Target, an ArsR family transcriptional regulator from Methylobacteriaceae (possibly one domain of it): MISNEPQSIVAAIMAKHRALVVLRLLNDEEANGSINEAVLSDLLDTQALGCSRARLHACLRFLEQSALITTTLVGELVVAHVTREGNEVACGRVGAPGVQPFTPSCLY

Starting nanobody (VHH): QVQLVESGGGLVQAGGSLRLSCAASGSNIRNSDMGWYRQAPGKQRELVAAITYWGSIIYADSVKGRFTISRDNAKNTVYLQMNSLKPGDTAVYYCNLEEFAGFDVYEYWGQGTQVTVSS

Folding the sequences together gives this model.
């Protein structure tokens, strides 16, 4: 059986960056504020922030509980929608616990 | 301690129906993705059906239209209704729980319940 171990320092840092990148991707004008989980997974892969579906779900649940996104269901897929507060975090105007801060020097 | 207990397996004739239950304790399934997997002798464990934290559902192609997964958060139980059973559905069926705590995922499995479909 898979053992339950504490998240590594690498995984914890990657999780904070993944959370920011999800918000930044949703804020991209091509997305118009909404992206389904399959596309999010592909986009995260392009930035070496790829993860299991379960970890992406954990990320989306966390962002939703933090009121930075909302979700809807389309068929078998979860669709994330950025909120006004999520937009503020994505642009670096405010910070959020668990989300890597966006700054002018941020490469993504 | 998280425990998953499957029940409802047994022997059934082809074309028959069974309902599997997975009762969880030590975890609130409301905070989880859950699923059913099966393993036939000599084969790898495969996904049958999953229901996500948000309630979206995925089925293996081989069971679509015949099986229905559902969740009762009040009873902390997930179900698999299996209709139109075929001999190829014969396997040990396992309940899976992926519990979310912040960004962490904790995975648990039940002990399994045997389903045997006679021709």
């Amino acid at each position: 059986m898979i053992s339950n171990e504490p998240q590594s320092i690498v995984a914890a840092i990657m999780a904070k960056h993944r959370a920011l990148v999800v918000l930044r991707l949703l804020n991209d004008e091509e997305a118009n504020g909404s992206i389904n989980e399959a596309v999010l997974s592909d986009l995260l892969d392009t930035q070496a922030l790829g993860c299991s579906r379960a970890r992406l779900h954990a990320c989306l649940r966390f962002l939703e509980q933090s009121a930075l996104i909302t979700t809807t269901l389309v068929g078998e897929l979860v669709v994330a929608h950025v909120t006004r507060e999520g937009n503020e975090v994505a642009c670096g105007r405010v910070g959020a616990p668990g989300v890597q801060p966006f700054t002018p020097s941020c490469l993504y | 301690q998280v425990q998953l207990v499957e029940s409802g397996g047994g022997l059934v004739q082809a074309g028959g129906s069974l309902r599997l239950s997975c009762a969880a304790s030590g975890s609130n399934i409301r905070n989880s993705d859950m699923g059913w997997y099966r393993q036939a002798p000599g084969k790898q464990r495969e996904l049958v059906a999953a229901i996500t934290y948000w309630g979206s559902i995925i089925y293996a192609d081989s069971v679509k239209g015949r099986f229905t997964i559902s969740r009762d958060n009040a009873k902390n139980t997930v179900y698999l209704q299996m209709n139109s059973l075929k001999p190829g559905d014969t396997a040990v069926y396992y309940c899976n729980l992926e519990e979310f705590a912040g960004f962490d995922v904790y995975e648990y499995w039940g002990q399994g319940t045997q389903v045997t479909v006679s021709s």

The site centred on the target's helical stretch from Arg53 to Glu64. It extended to Thr71, Leu73, Glu76 and Val78 in strands and a loop, to the helix carrying Ala15, and to the N-terminal tail. The binder's CDR1 met target His57 and Arg61, its CDR2 reached from those residues to the strands, and its CDR3 lay along the helices toward the tail. Numbering is sequential along each chain and follows no antibody scheme.

However plausible they look, all structures and binding effects here were computed, not measured. A script chose the replacements, and each variant was built on the running best and compared with it.

Y53R with S56G amounted to a large downgrade to predicted binding. In CDR2, Tyr53 had rested against target Arg61, and Ser56 against target Leu73 and Glu76. The variant had no reliable binding pose. A second arginine may have repelled Arg61, and glycine may have loosened the loop, but the two effects could not be separated.

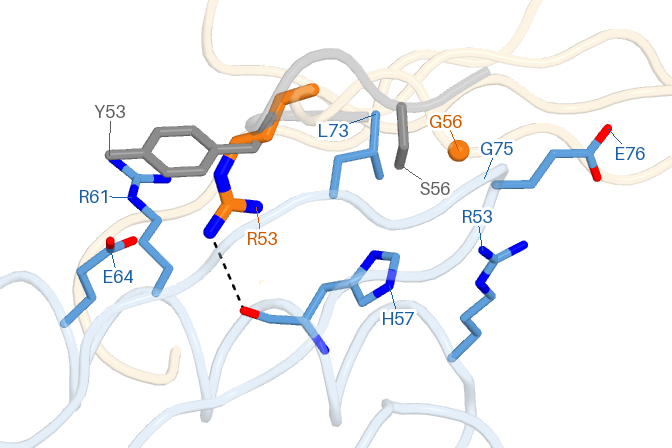
Y53R and S56G near target Arg61, Leu73 and Glu76, with old side chains gray, new ones orange and target residues blue. Here and below, any dashes link polar atoms that lie close in one sampled model; some don't hold up in repeat predictions, and the text doesn't count them.

T52I with Y106D was a heavy loss for modelled binding. Thr52 in CDR2 had lain against target His57, and Tyr106 in CDR3 against target Asn4. No dependable complex emerged, so the new contacts were unknown. Either the larger, nonpolar isoleucine or the exchange of a ring for a short acid could have been responsible.

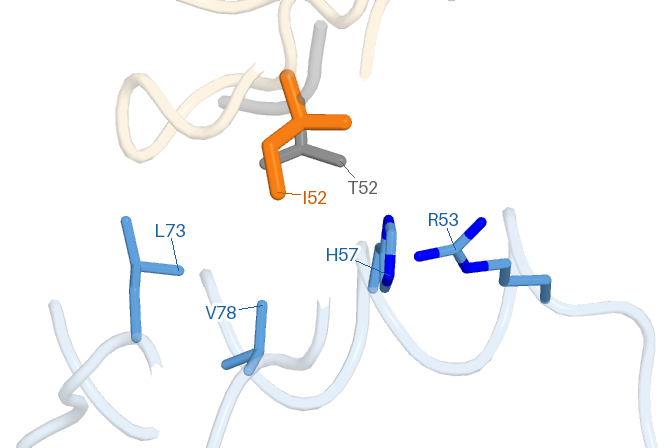
T52I beside target Arg53, His57, Leu73 and Val78.

Y53E with D104F raised a flag for a possible large loss of predicted affinity. Binder Tyr53 had contacted target Arg61, and Asp104 in CDR3 had contacted target Gln7. Glutamate could in principle pair with arginine, yet the binder found no convincing position. Losing the ring at 53 and putting a hydrophobic ring beside a polar glutamine were both plausible causes.

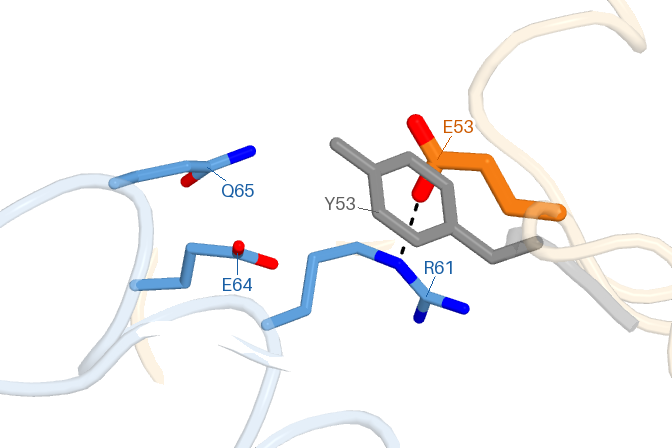
Y53E beside target Arg61, Glu64 and Gln65.

The Y53F change hurt predicted binding. Phenylalanine leaned on target Arg61 just as tyrosine had, so the contacts did not explain the drop. Only the hydroxyl was missing, which suggested that its polarity suited this spot even without an identified hydrogen bond.

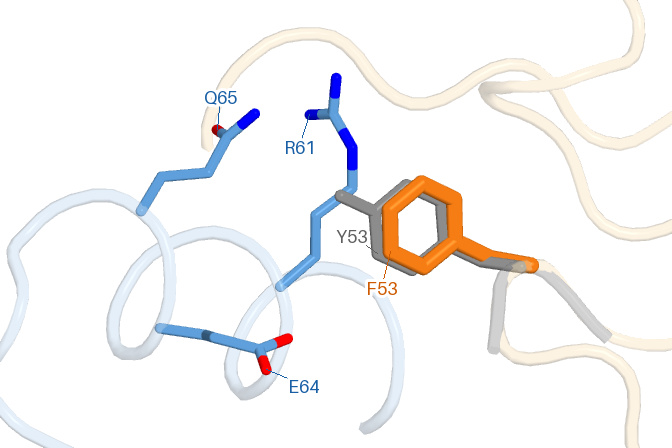
Y53F with target Arg61, Glu64 and Gln65.

Our model suggested that E98N enhanced recognition of the target. Glu98, at the base of CDR3, had only grazed target Ala54, whereas asparagine settled against it. A shorter, neutral side chain probably fitted better beside the alanine's methyl group, with no charge to strip of water. E98N was carried into the running best.

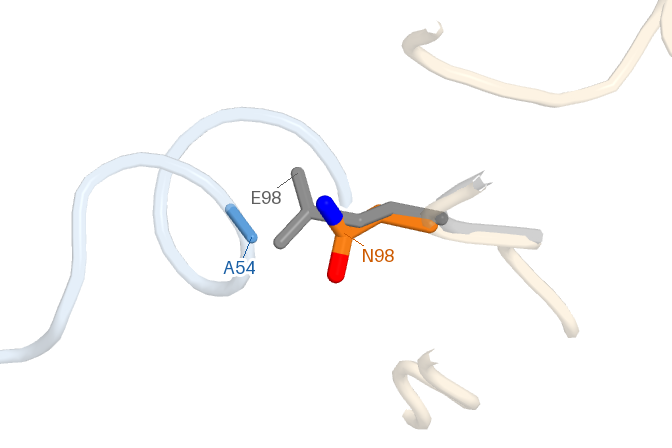
E98N next to target Ala54.

E107D seemed to diminish computed affinity. Glu107 in CDR3 had brushed target Ile2, and the shorter aspartate brushed Ile2, Ser3 and Asn4. Both kept a negative charge and neither gripped the tail, so these faint contacts offered no clear reason for the decline.

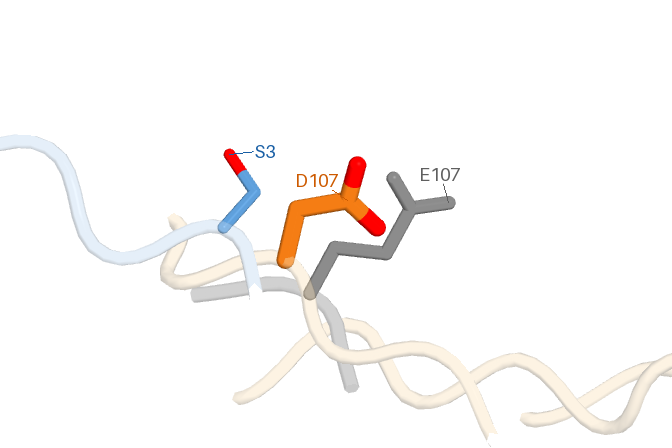
E107D next to target Ser3.

W54L was best read as a large downgrade to predicted binding. Trp54 in CDR2 had lain against target His57, Leu60, Arg61, Thr71 and Val78, with hydrogen bonds to Glu64 and Thr71. Leucine reached only Leu73 and Val78. Binder Asp33 also stopped packing against target His57, and binder Ile58 left target Glu76.

New contacts formed from binder Tyr53 to target His57, and from framework Gln3 and Trp109 to the target's tail, but did not compensate. The broad indole, with its NH donor, apparently bridged helix and strands in a way that leucine could not.

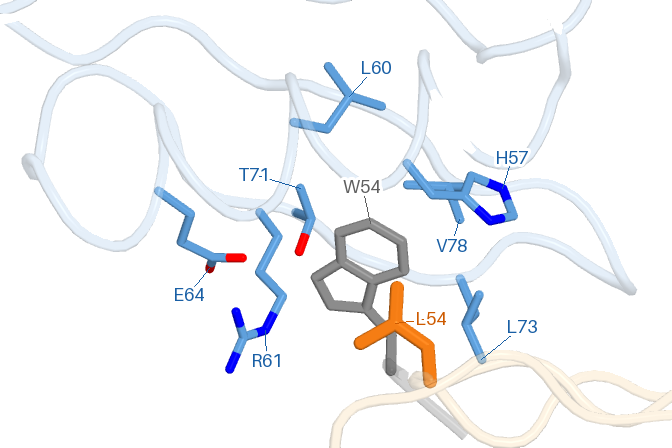
W54L among target His57, Leu60, Arg61, Glu64, Thr71, Leu73 and Val78.

F103L with E107D was a gain for modelled binding. Phe103 in CDR3 had occupied a largely hydrophobic patch of target Ala15, Ala19, Cys59, Phe62 and Gly98. Leucine used the same patch but touched Lys16 instead of Ala19, while binder Asp107 merely skimmed target Asn4. In CDR2, the backbone of Ile57 gained a hydrogen bond to target Glu76, Ile58 left Glu76, and Trp54 lost its bond to target Glu64.

Because E107D alone had been unfavorable, the leucine was the likelier source of the gain, perhaps through an easier fit between the helices. Both replacements entered the running best.

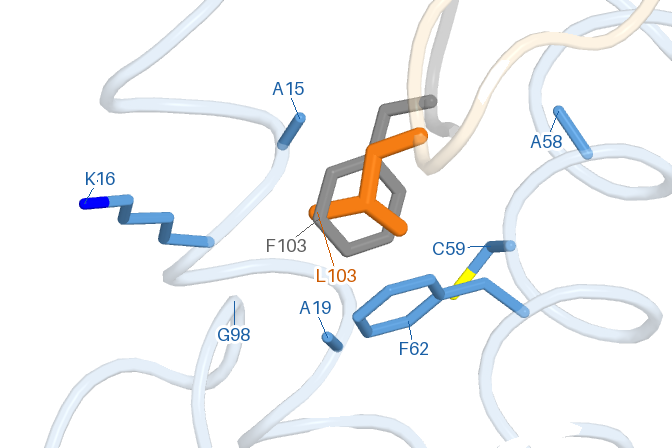
F103L among target Ala15, Lys16, Ala19, Cys59, Phe62 and Gly98.

F100Y drew a flag for a possible steep fall in predicted affinity. Phe100 in CDR3 had sat on target Ala54, His57, Ala58 and Arg61, and tyrosine no longer reached Ala54. Binder Asn31 lost its hydrogen bond to target Arg61, Asp33 its packing on target His57, and Asn98 its contact with target Ala54, although Trp54 regained its bond to target Glu64. The added hydroxyl probably lacked room on this helix face and unsettled its neighbors.

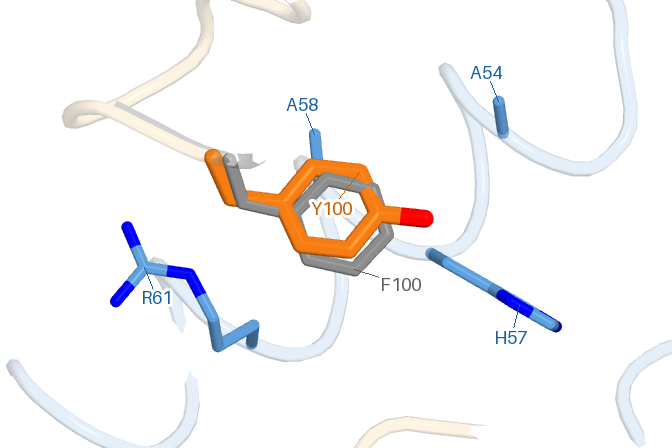
F100Y against target Ala54, His57, Ala58 and Arg61.

The N31D change was about neutral for predicted binding. Asn31 in CDR1 had touched and hydrogen-bonded to target Arg61, and aspartate formed a salt bridge with it instead. The cost of taking a charge out of water may have offset the added attraction. The running best kept Asn31.

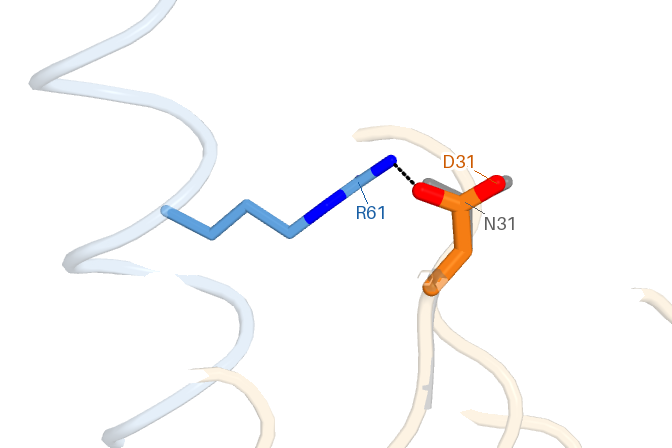
N31D facing target Arg61.

Our model suggested that D33S with W54T severely hindered recognition of the target. Asp33 in CDR1 had packed against and hydrogen-bonded to target His57, while binder Trp54 had spanned helix and strands and bonded to target Thr71. With both shortened, no trustworthy pose remained. After W54L, losing the indole looked a sufficient explanation, though the serine may have contributed.

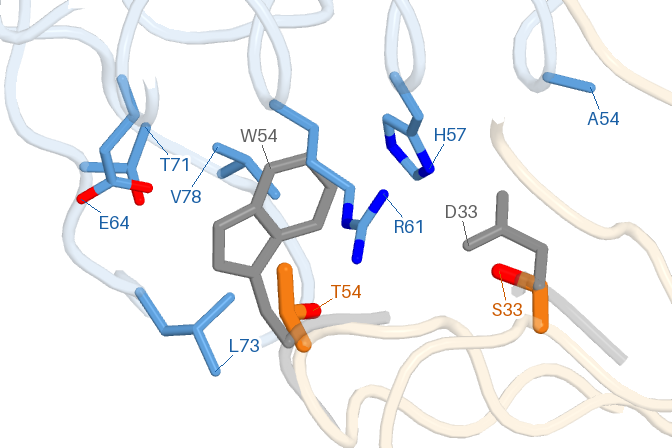
D33S and W54T near target His57, Arg61, Glu64, Thr71, Leu73 and Val78.

Y53W with S56L seemed to diminish computed affinity sharply. Binder Tyr53 had met target Arg61, and Ser56 had fitted beside target Leu73 and Glu76. The variant could not be placed on the target with confidence. Both replacements added bulk around binder Trp54, so crowding was plausible, but neither could be singled out.

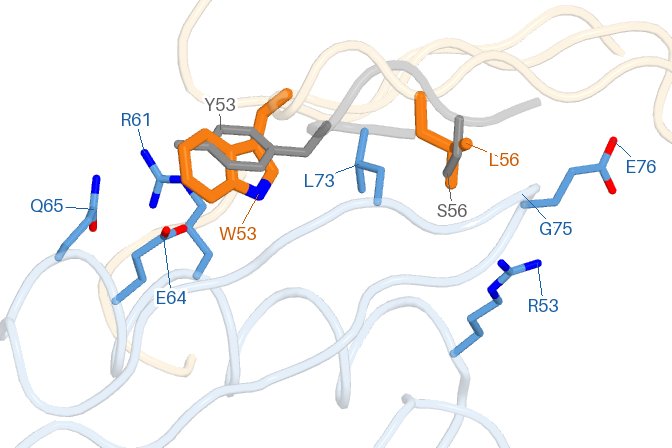
Y53W and S56L near target Arg61, Glu64, Leu73 and Glu76.

Y108I counted as a roughly neutral replacement for predicted binding. Tyr108 in CDR3 had packed against target Asn4 and formed a hydrogen bond with it, whereas isoleucine only brushed Met1 and Ser3. That bond apparently added little, perhaps because the tail was flexible. The running best retained Tyr108.

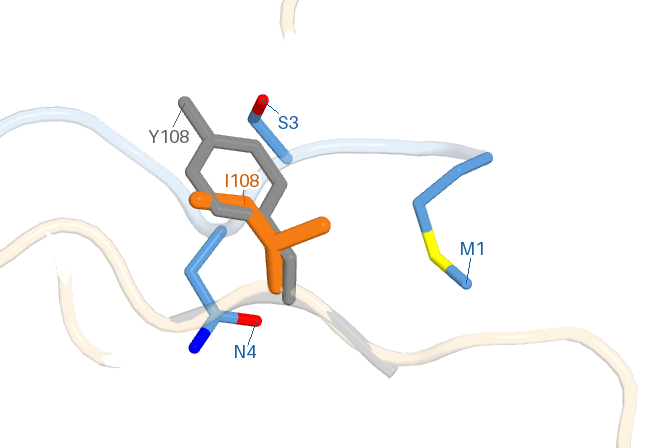
Y108I beside target Met1, Ser3 and Asn4.

I57T with I58N was a gain for modelled binding. In CDR2, Thr57 kept the backbone hydrogen bond that Ile57 had made to target Glu76. Binder Ile58 had by then been resting on target Arg53, and asparagine turned that contact into a hydrogen bond. Polar side chains probably suited this charged edge better than isoleucines, though the share of each was unknown. Both joined the running best.

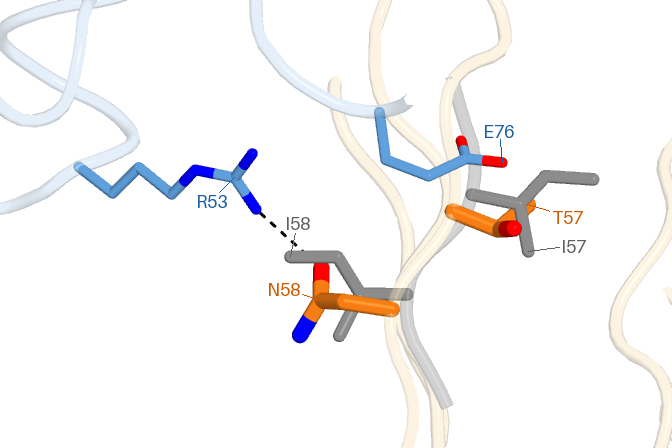
I57T and I58N with target Arg53 and Glu76.

D33T with A101E was flagged for a possible large loss of predicted affinity. Binder Asp33 had packed against and hydrogen-bonded to target His57, which threonine scarcely reached. In CDR3, Glu101 only grazed target Arg61, as alanine had. Binder Asn31 lost its hold on Arg61, while Trp54 moved against it. The broken polar links to the helix offered a likely explanation, but either replacement could have contributed.

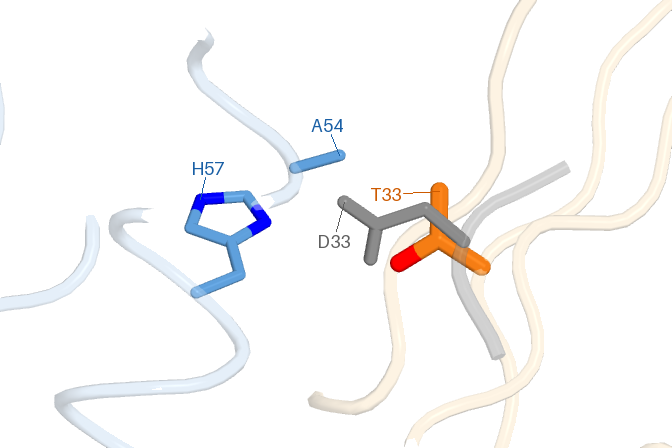
D33T beside target Ala54 and His57.

The L103Y and Y106H changes together badly hurt predicted binding. Like leucine, binder Tyr103 touched target Ala15, Cys59 and Phe62, but it traded Gly98 for Ala58. Binder His106 made no lasting contact where tyrosine had met target Asn4, and Asp104 came away from target Gln7. A hydroxyl in the hydrophobic patch, a weaker hold on the tail, or both may have displaced CDR3.

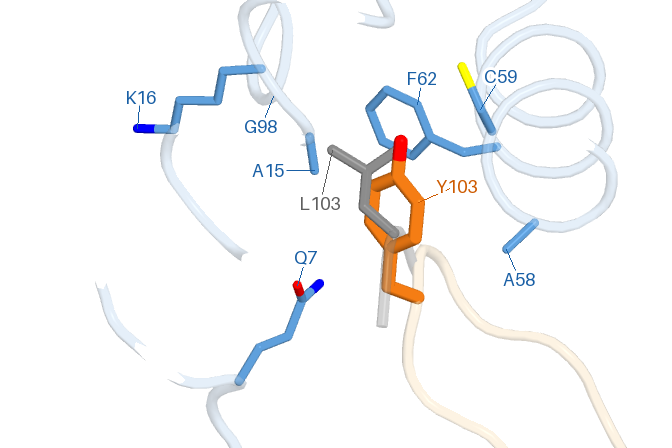
L103Y among target Gln7, Ala15, Ala58, Cys59, Phe62 and Gly98.

Our model suggested that Y53K strongly hindered recognition of the target. Replacing the binder ring that lay on target Arg61 was enough to leave no credible pose. Lysine may have repelled the arginine, but charge could not account for the decline with phenylalanine. The position appeared to prefer tyrosine's combination of a flat ring and a polar tip.

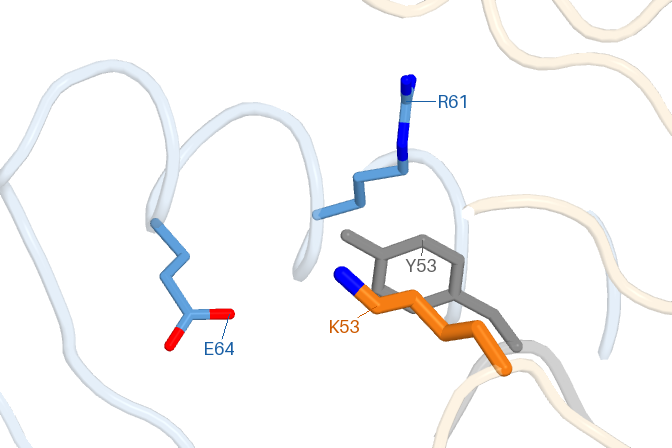
Y53K beside target Arg61 and Glu64.

L103F with D107L seemed to diminish computed affinity. Binder Phe103 kept leucine's contacts and added target Ala19. Binder Leu107 packed on target Ile2, where aspartate had only skimmed Asn4, and Trp54 recovered its hydrogen bond to target Glu64. These added contacts did not explain the decline. It agreed with a preference for leucine at 103, although D107L could also have been responsible.

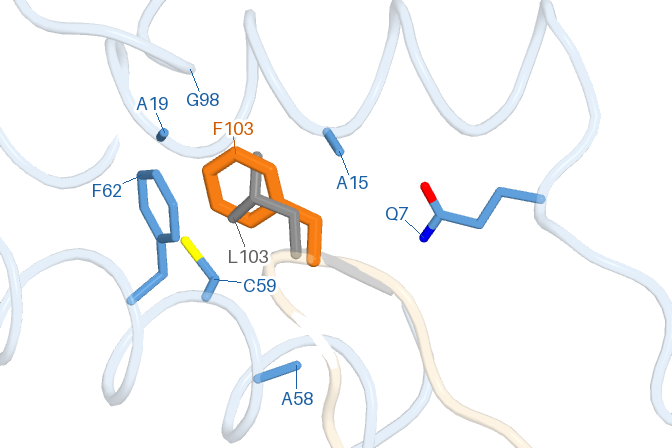
L103F among target Ala15, Ala19, Cys59, Phe62 and Gly98.

The overall best carried I57T, I58N, E98N, F103L and E107D. It had a confidently modelled interface and was predicted to bind far better than the starting nanobody.

Final nanobody: QVQLVESGGGLVQAGGSLRLSCAASGSNIRNSDMGWYRQAPGKQRELVAAITYWGSTNYADSVKGRFTISRDNAKNTVYLQMNSLKPGDTAVYYCNLNEFAGLDVYDYWGQGTQVTVSS

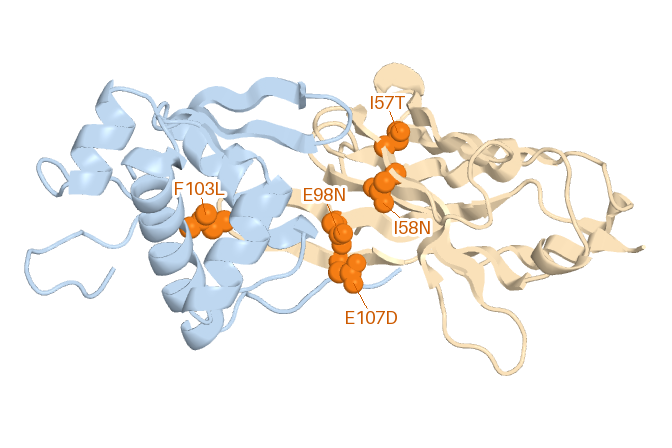
The whole final complex, with the target pale blue, the binder pale orange and side chains that differ from the start as orange spheres.

Overall, the predictions favored a binder with three specific aromatic side chains: Trp54 bridging the target's helix and strands, Tyr53 on target Arg61, and Phe100 on the helix face around target Ala54 and Ala58. Around these they favored asparagine or aspartate at binder position 31 for target Arg61, and a neutral Asn98 against target Ala54. Evidence from paired replacements supported Asp33 for target His57, Leu103 in the hydrophobic patch by target Cys59 and Phe62, and polar Thr57 and Asn58 near target Glu76 and Arg53.

The predictions argued against shrinking binder Trp54, adding a hydroxyl at 100, or replacing Tyr53, even with phenylalanine. Thr52, Ser56, Asp104 and Tyr106 were changed only within unfavorable pairs, so keeping them was the cautious choice. Position 108 tolerated isoleucine, and extra contacts with the target's tail did not accompany better predicted binding.